A methionine in a strand of LptC sat at the centre of this site, between a leucine and a phenylalanine on one side and a glutamate and a serine on the other. The target was LptC from a Moraxellaceae bacterium, a periplasmic protein of the lipopolysaccharide export machinery, and the binder was a 124-residue nanobody. All structures and binding effects below were computed, and none was measured.

Target sequence: MDSRNILSVAGVLLVLGGVGYYWGLGHPQPLRTATEETRRPDYEAGNILFMESGKDGKLSRRLEAPSLRHFSSPDDQAEIDNPVMRLYADGREAWKLQAARGLSLQGSKEIRLEGGVIAERRDPEAVPLRFTTPSLTSWPDEERLQSTSGIHLVSPQGEISGQTLQASLRTSTVEINQNVTGTYAPARH

Starting nanobody: QVQLVESGGGLVQAGGSLKVSCAASGRTFSTYFIAWFRQAPGKEREFVSGIDTDGSTYYADSVKGRFTISRDNTKNTVSLQMDSLKPEDTAVYYCAAGFRLRTGSHLAVIILYWGQGTQVTVSS

Co-folded model of the target and the binder:
Amino acid sequence: MDSRNILSVAGVLLVLGGVGYYWGLGHPQPLRTATEETRRPDYEAGNILFMESGKDGKLSRRLEAPSLRHFSSPDDQAEIDNPVMRLYADGREAWKLQAARGLSLQGSKEIRLEGGVIAERRDPEAVPLRFTTPSLTSWPDEERLQSTSGIHLVSPQGEISGQTLQASLRTSTVEINQNVTGTYAPARH
Amino acid sequence: QVQLVESGGGLVQAGGSLKVSCAASGRTFSTYFIAWFRQAPGKEREFVSGIDTDGSTYYADSVKGRFTISRDNTKNTVSLQMDSLKPEDTAVYYCAAGFRLRTGSHLAVIILYWGQGTQVTVSS
Repeated sequence: MDSRNILSVAGVLLVLGGVGYYWGLGHPQPLRTATEETRRPDYEAGNILFMESGKDGKLSRRLEAPSLRHFSSPDDQAEIDNPVMRLYADGREAWKLQAARGLSLQGSKEIRLEGGVIAERRDPEAVPLRFTTPSLTSWPDEERLQSTSGIHLVSPQGEISGQTLQASLRTSTVEINQNVTGTYAPARH
Repeated sequence: QVQLVESGGGLVQAGGSLKVSCAASGRTFSTYFIAWFRQAPGKEREFVSGIDTDGSTYYADSVKGRFTISRDNTKNTVSLQMDSLKPEDTAVYYCAAGFRLRTGSHLAVIILYWGQGTQVTVSS
């Protein structure tokens, strides 16, 4: 189920949405004065950890980051620094996703990963895969992912590059377009 | 905004018992999901046990039946009773505070505050 492994962005979304929701429900108001043209967070946390288990009680998602900042103005936004997301299947790490920065925009209607996104298959029984792109955007309500800043997929059998990626988690489709190139090596076994 | 202080760590023989405690200063525990995490050298910090505001308890599979978490909101403390200790339980134990997120999953939490940690060592 390759489309479910792309849902690592959903973990970042849950963390960012949960923090925003908590602040909106009556947390004491932080110092709200900001210098002109400078945003100030109304909430900061360090060494954050998000953890989720499935109905079987096994770990399914884990996200760690050194810091998170929430901004209520202008549009309910959140920033998370250096997020590292791990996805688990049947209690075993299946994927690791990381970026230099995660952004939740418009109250989590748009989630953006920036500064170099790396997704790696971590299942020791599966073929290693490494996917990279400078940035990746998710629209959770649409169950859609996009990169327009170039993508690169590497495996032991070769590599594929393209300029754009579109993925729909609803229809389980992935499309790579523009300047698609690949190198393929024959299987060694 | 919340300071968490662990106590009760130490050295114990395999098969023994130990109780670690976590106390808050500042805001109370009553509004937080409280958890114990542990970190052995060279490993990631892992979930051990947690207790929600309504008293619901959660345990990692590796400690179920051996560890018991409890909270006392009048004293702002959470305790972890650790029985039948194994050398694999050796780690720094961290008290943590955060919130349980409503999802379709069994347990989803975000941790925002950490204690300094207390060492638990189980010799064989």

Numbering runs sequentially along each chain, without an antibody scheme. At the start, the binder's CDR3 lay along that strand, with His106, Leu107, Val109 and Ile111 making backbone hydrogen bonds to target Ser53, Met51 and Leu49. Each variant was built on the best design so far, which I call the template, and compared with it.

The predicted effect of I110R was much weaker binding. Binder Ile110 had rested against target Val15 and Val19, and with arginine the complex could not be modelled reliably. A long, charged side chain was probably a poor partner for those aliphatic residues.

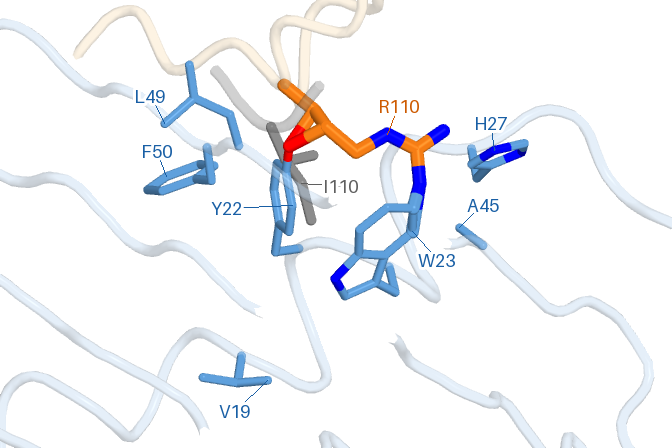
I110R near target Val19, Tyr22 and Phe50, with the old side chain in gray, the new one in orange and target residues in blue. Dashes in these pictures mark polar contacts in a single prediction; the discussion ignores those that don't recur across predictions.

For F99L+T103D+S105T+I111V, predicted affinity fell far below the template's, and no dependable pose emerged. Binder Phe99 had lain against target Tyr22, Ile111 against Leu49, and Ser105 had hydrogen-bonded to Glu52, which Thr103 grazed. An aspartate near that glutamate may have been repelled, but the four substitutions could not be separated.

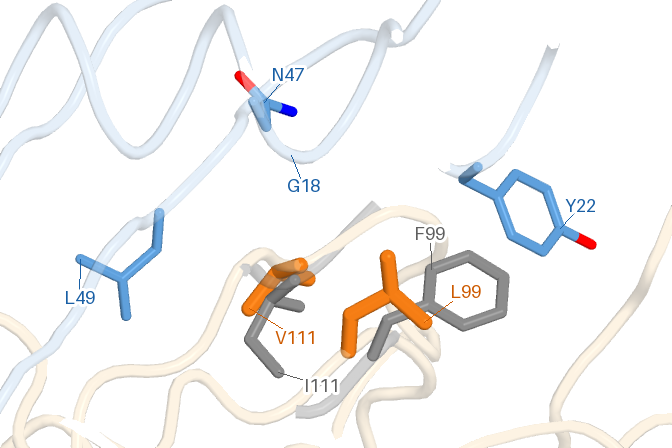
F99L and I111V laid onto the template's pose, near target Tyr22, Asn47 and Leu49.

According to the structural model, I111V alone increased binding, and it became the template. Valine kept both the backbone hydrogen bond and the packing with target Leu49, but the pose shifted. Binder Phe47 gained a backbone hydrogen bond to target Gly57, and Glu44 met target Tyr88, leaving behind a salt bridge with Arg62 and an unfavorable approach to Glu64. Binder Phe37 lost Leu49. The shorter side chain, still well suited to a strand, may have let the framework settle differently.

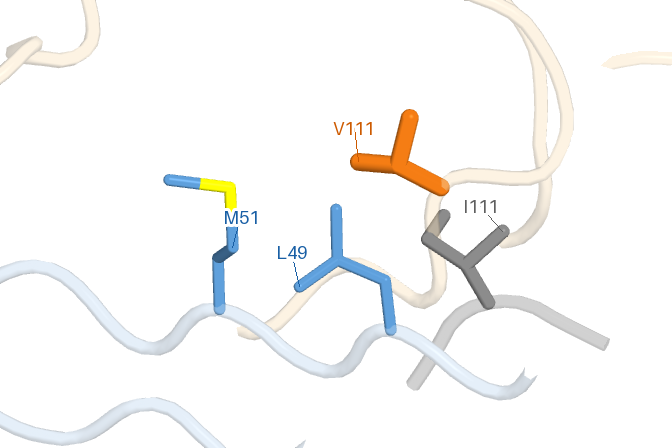
I111V beside target Leu49 and Met51.

F99I+R102W+S105D+V111E was expected to weaken binding sharply, and it gave no trustworthy complex. Binder positions 99, 102 and 105 had only brushed the target, whereas Val111 had sat against target Leu49. Putting a carboxylate on that leucine is a plausible cause, though it was not tested alone.

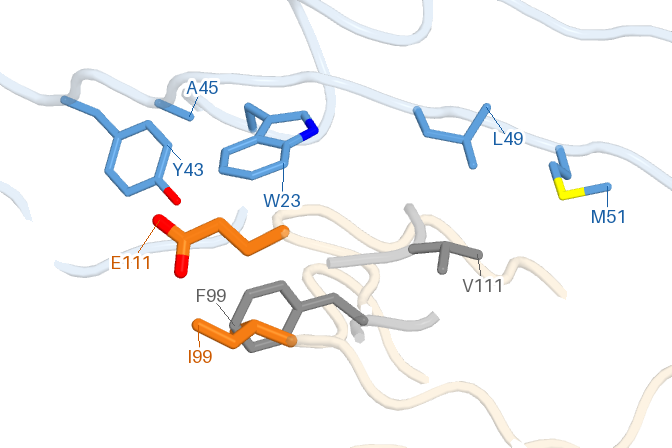
V111E and F99I laid onto the template's pose, near target Trp23, Leu49 and Met51.

With L101I+L107S+A108L+V111L, computed affinity dropped steeply and the binder's placement was uncertain. In the template, Leu101 had contacted target Tyr22 and Phe50, Ala108 had fitted against Phe50 and Glu52, and residues 107 and 111 had paired with the target strand. Leucine may have been too large at 108, although any of the changes could have contributed.

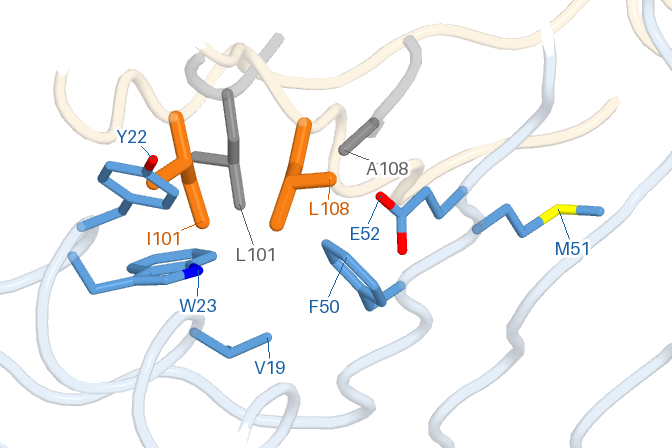
L101I and A108L laid onto the template's pose, near target Tyr22, Phe50 and Glu52.

The model predicted that L101R+T103S+G104N+L107F strengthened binding, so all four were carried forward. Binder Phe107 kept the backbone hydrogen bond to target Ser53 and added packing against Ser53, Gly54 and Lys55. Arg101 contacted target Tyr22 and Phe50 as leucine had, Ser103 gave up threonine's contact with Tyr22, and position 104 had no lasting contact before or after. A flat ring suits the exposed backbone around a glycine, which makes Phe107 an attractive but unproven explanation.

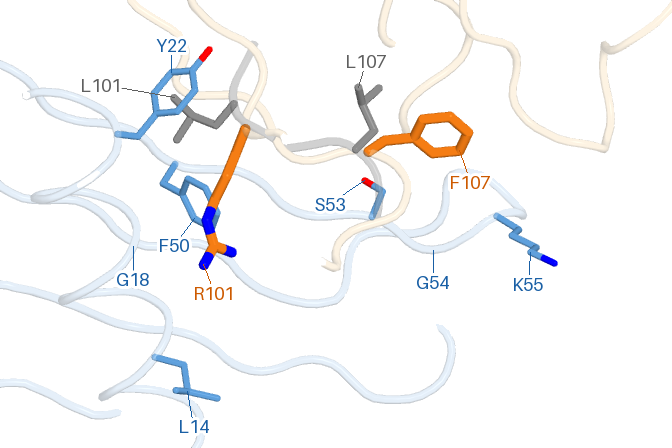
L101R and L107F with target Tyr22, Phe50, Ser53, Gly54 and Lys55.

T53S was predicted to make binding neither stronger nor weaker, and the template stayed. Neither threonine nor serine at this CDR2 position held a contact with the target. Binder Ala108 lost its contact with target Glu52, at no evident cost.

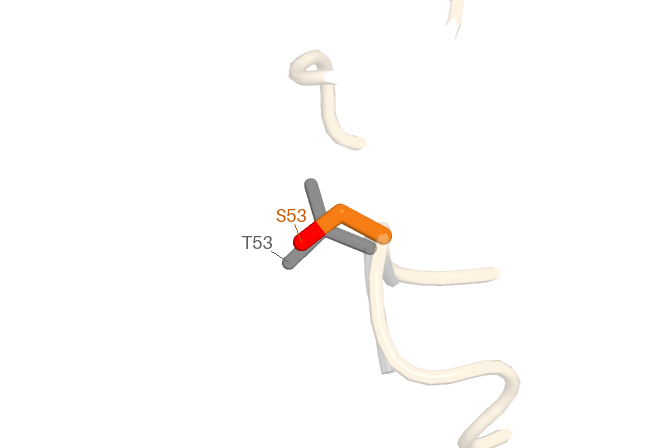
T53S, with the old binder laid onto the new pose and no target residue close enough to draw.

For the I34M variant, predicted affinity fell, and it was set aside. This CDR1 residue had no persistent target contact as either isoleucine or methionine, so the contacts did not explain the loss.

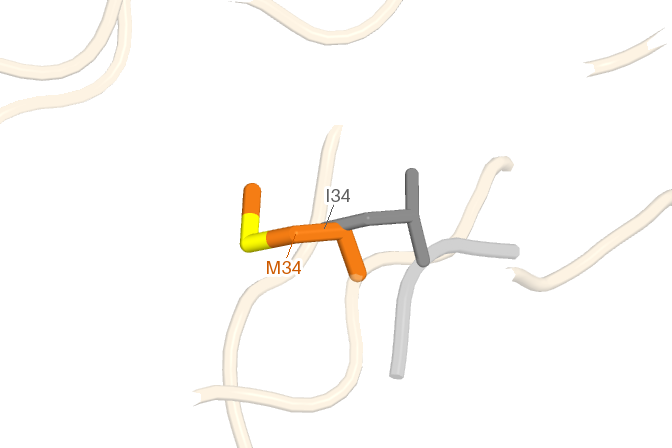
I34M, with no target residue close enough to draw.

According to the model, I34M+H106G increased binding, and the pair entered the template. Met34 still made no steady contact, while Gly106 skimmed target Ser53 and Gly54 as histidine had, and Lys55 too. The larger changes were next door: binder Ser103 gained a hydrogen bond to target Glu52 and Ser105 a backbone hydrogen bond to Lys55, although Phe107 lost its packing against Ser53. Since I34M alone had fared worse, the gain pointed to H106G, at least alongside Met34. Glycine's backbone freedom may have let the loop bend into these bonds.

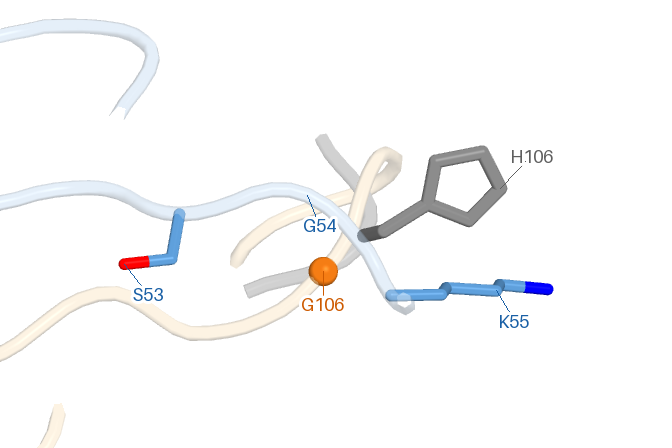
H106G beside target Ser53, Gly54 and Lys55.

The expected effect of S105N+F107L was weaker binding. Both binder positions kept their backbone hydrogen bonds, to target Lys55 and Ser53 respectively, but leucine did not reproduce the ring's packing against Gly54 and Lys55. Binder Glu44 also lost target Leu59. The result fitted a role for Phe107, though the asparagine could have shared the blame.

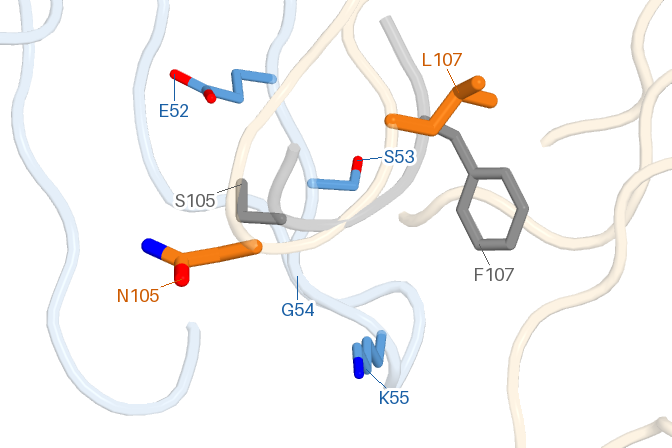
F107L and S105N along target Glu52, Ser53, Gly54 and Lys55.

With S105H, modelled affinity stayed about level, and serine was retained. Histidine made the same backbone hydrogen bond to target Lys55. A contact made through the main chain would be expected to tolerate some variety in the side chain.

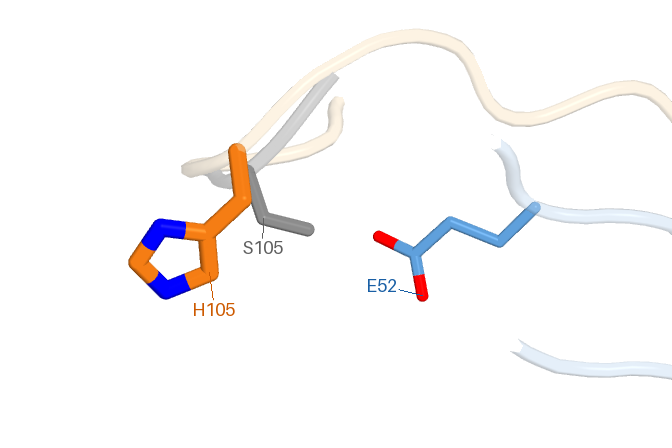
S105H near target Glu52.

By the structural prediction, R102W+S103I greatly decreased binding and left the pose unresolved. Binder Arg102 had only grazed target Tyr21 and Tyr22, but Ser103 had been hydrogen-bonded to Glu52. Isoleucine has no hydroxyl to offer that carboxylate, although the bulky tryptophan may also have mattered.

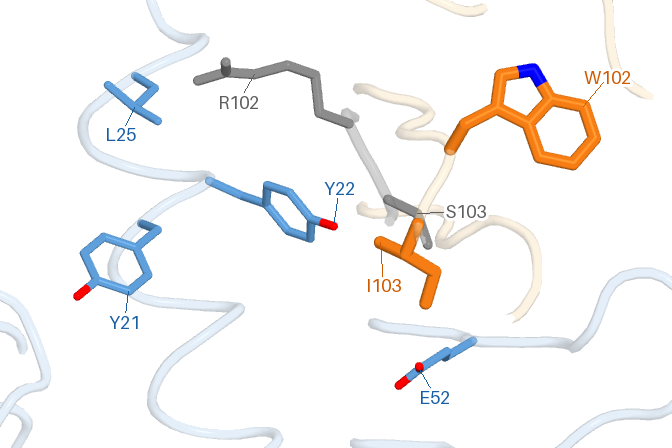
S103I and R102W near target Tyr21, Tyr22, Leu25 and Glu52.

S103F by itself was predicted to make binding much weaker, and it too produced no credible complex. This isolated binder position 103. Phenylalanine could not replace serine's hydrogen bond to target Glu52, and its ring probably crowded a space suited to a small polar group.

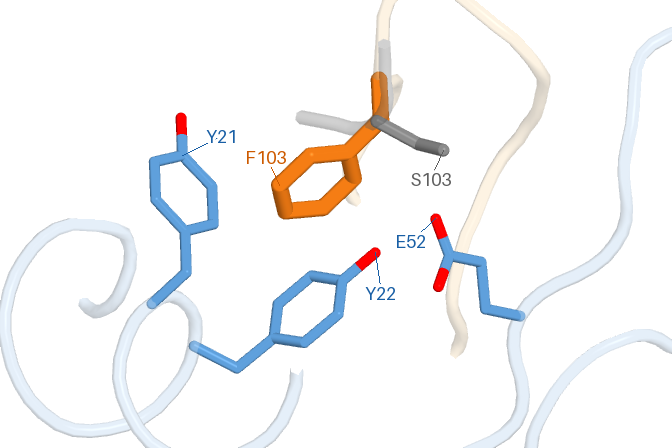
S103F near target Tyr21, Tyr22 and Glu52.

For R102D, computed affinity held roughly steady, so the template was unchanged. Aspartate lost arginine's light contact with target Tyr21 and Tyr22, while binder Ile110 picked up Tyr22 and Glu44 lost target Leu59. That a charge reversal mattered so little suggested that this side chain was peripheral.

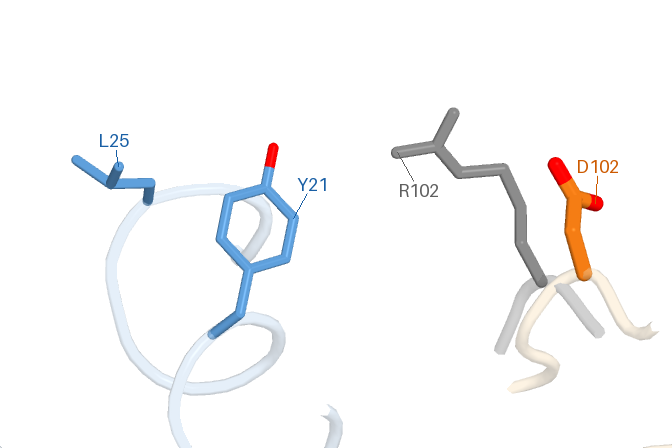
R102D near target Tyr21 and Leu25.

In the model, S103Q+G106A+F107Y+V109Y decreased binding by a wide margin, and the pose shifted. Binder Gln103 only brushed target Glu52, without serine's hydrogen bond, and Ala106 no longer reached Lys55. Tyr107 and Tyr109 kept the backbone pairing with target Ser53 and Met51, but the packing against Gly54 and Lys55 vanished. Binder Phe47 lost its bond to target Gly57, and Glu44 left Leu59 and Tyr88 for Arg62, while Leu112 returned to Tyr43 and Ala45. This resembled the starting arrangement and suggested that strand pairing alone was not enough, but no single substitution could be blamed.

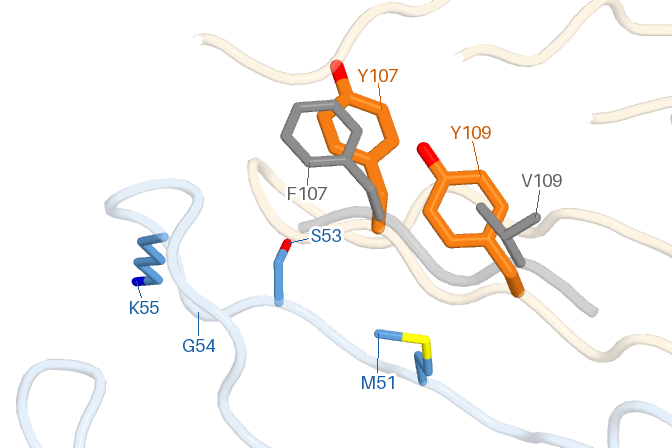
F107Y and V109Y along target Met51, Ser53, Gly54 and Lys55.

R102Y was predicted to leave binding about as strong as before, and it was not adopted. Tyrosine made only glancing contact with target Tyr22. Binder Arg101 gained packing against Tyr22 and a hydrogen bond to its backbone, while Glu44 lost target Leu59. Position 102 had now accepted basic, acidic and aromatic side chains.

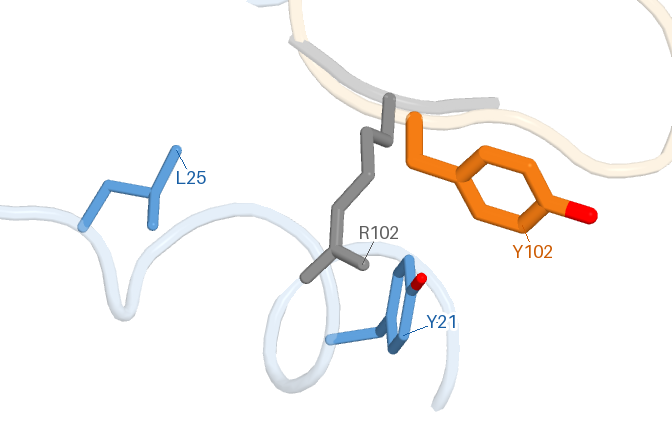
R102Y near target Tyr21 and Leu25.

For R101N+S105N+F107N+A108S, expected affinity fell drastically, with no reliable placement of the binder. Arg101 had lightly touched target Phe50 and the stretch from Leu25 to Pro28, and Ser105 had bonded to the backbone of Lys55. Phe107 had covered target Gly54 and Lys55, and Ala108 had rested against Phe50 and Glu52. The polar replacements probably removed too much nonpolar surface, though their separate effects were unknown.

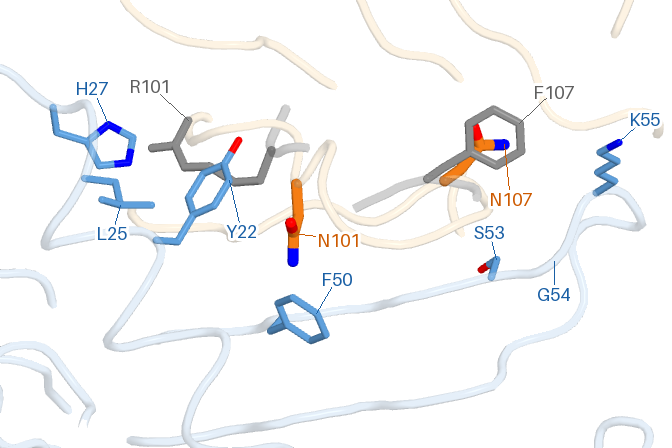
F107N and R101N near target Leu25, His27, Phe50, Gly54 and Lys55.

The best design overall was the template established by I34M+H106G. It carried I34M+L101R+T103S+G104N+H106G+L107F+I111V and was predicted to bind far better than the starting nanobody, with an interface modelled at moderate confidence.

Final nanobody: QVQLVESGGGLVQAGGSLKVSCAASGRTFSTYFMAWFRQAPGKEREFVSGIDTDGSTYYADSVKGRFTISRDNTKNTVSLQMDSLKPEDTAVYYCAAGFRRRSNSGFAVIVLYWGQGTQVTVSS

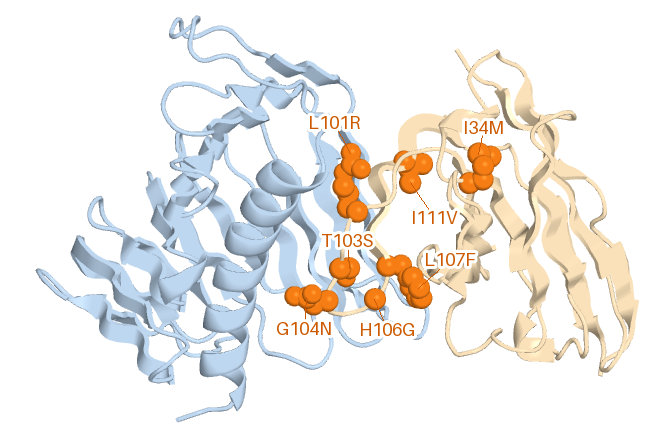
The whole final complex, with the target in pale blue, the binder in pale orange and side chains that differ from the start as orange spheres.

For this target, the predictions favored a CDR3 paired along the strand and its following loop, with the backbones of binder residues 111, 109, 107 and 105 bonded to target Leu49, Met51, Ser53 and Lys55. The framework completed the interface: binder Phe37 and Trp114 lay against target Met51, Trp114 also against Leu49, Phe47 against Gly57, Asp61 against Lys55, and Glu44 against Leu59 and Tyr88.

The best-supported side chains were a compact, hydrophobic valine at 111, a small hydrogen-bonding serine at 103 facing target Glu52, and a flexible glycine at 106. Phenylalanine at 107 and alanine at 108 also looked worth keeping, though that evidence came from combined substitutions. Positions 102 and 105, and serine at binder position 53, offered some freedom. The predictions argued against a bulky hydrophobic residue at 103, against arginine at 110 (tried only in the starting design) and against Met34 without Gly106. More tentatively, they disfavored a charge beside target Leu49 and loss of the ring over Gly54 and Lys55.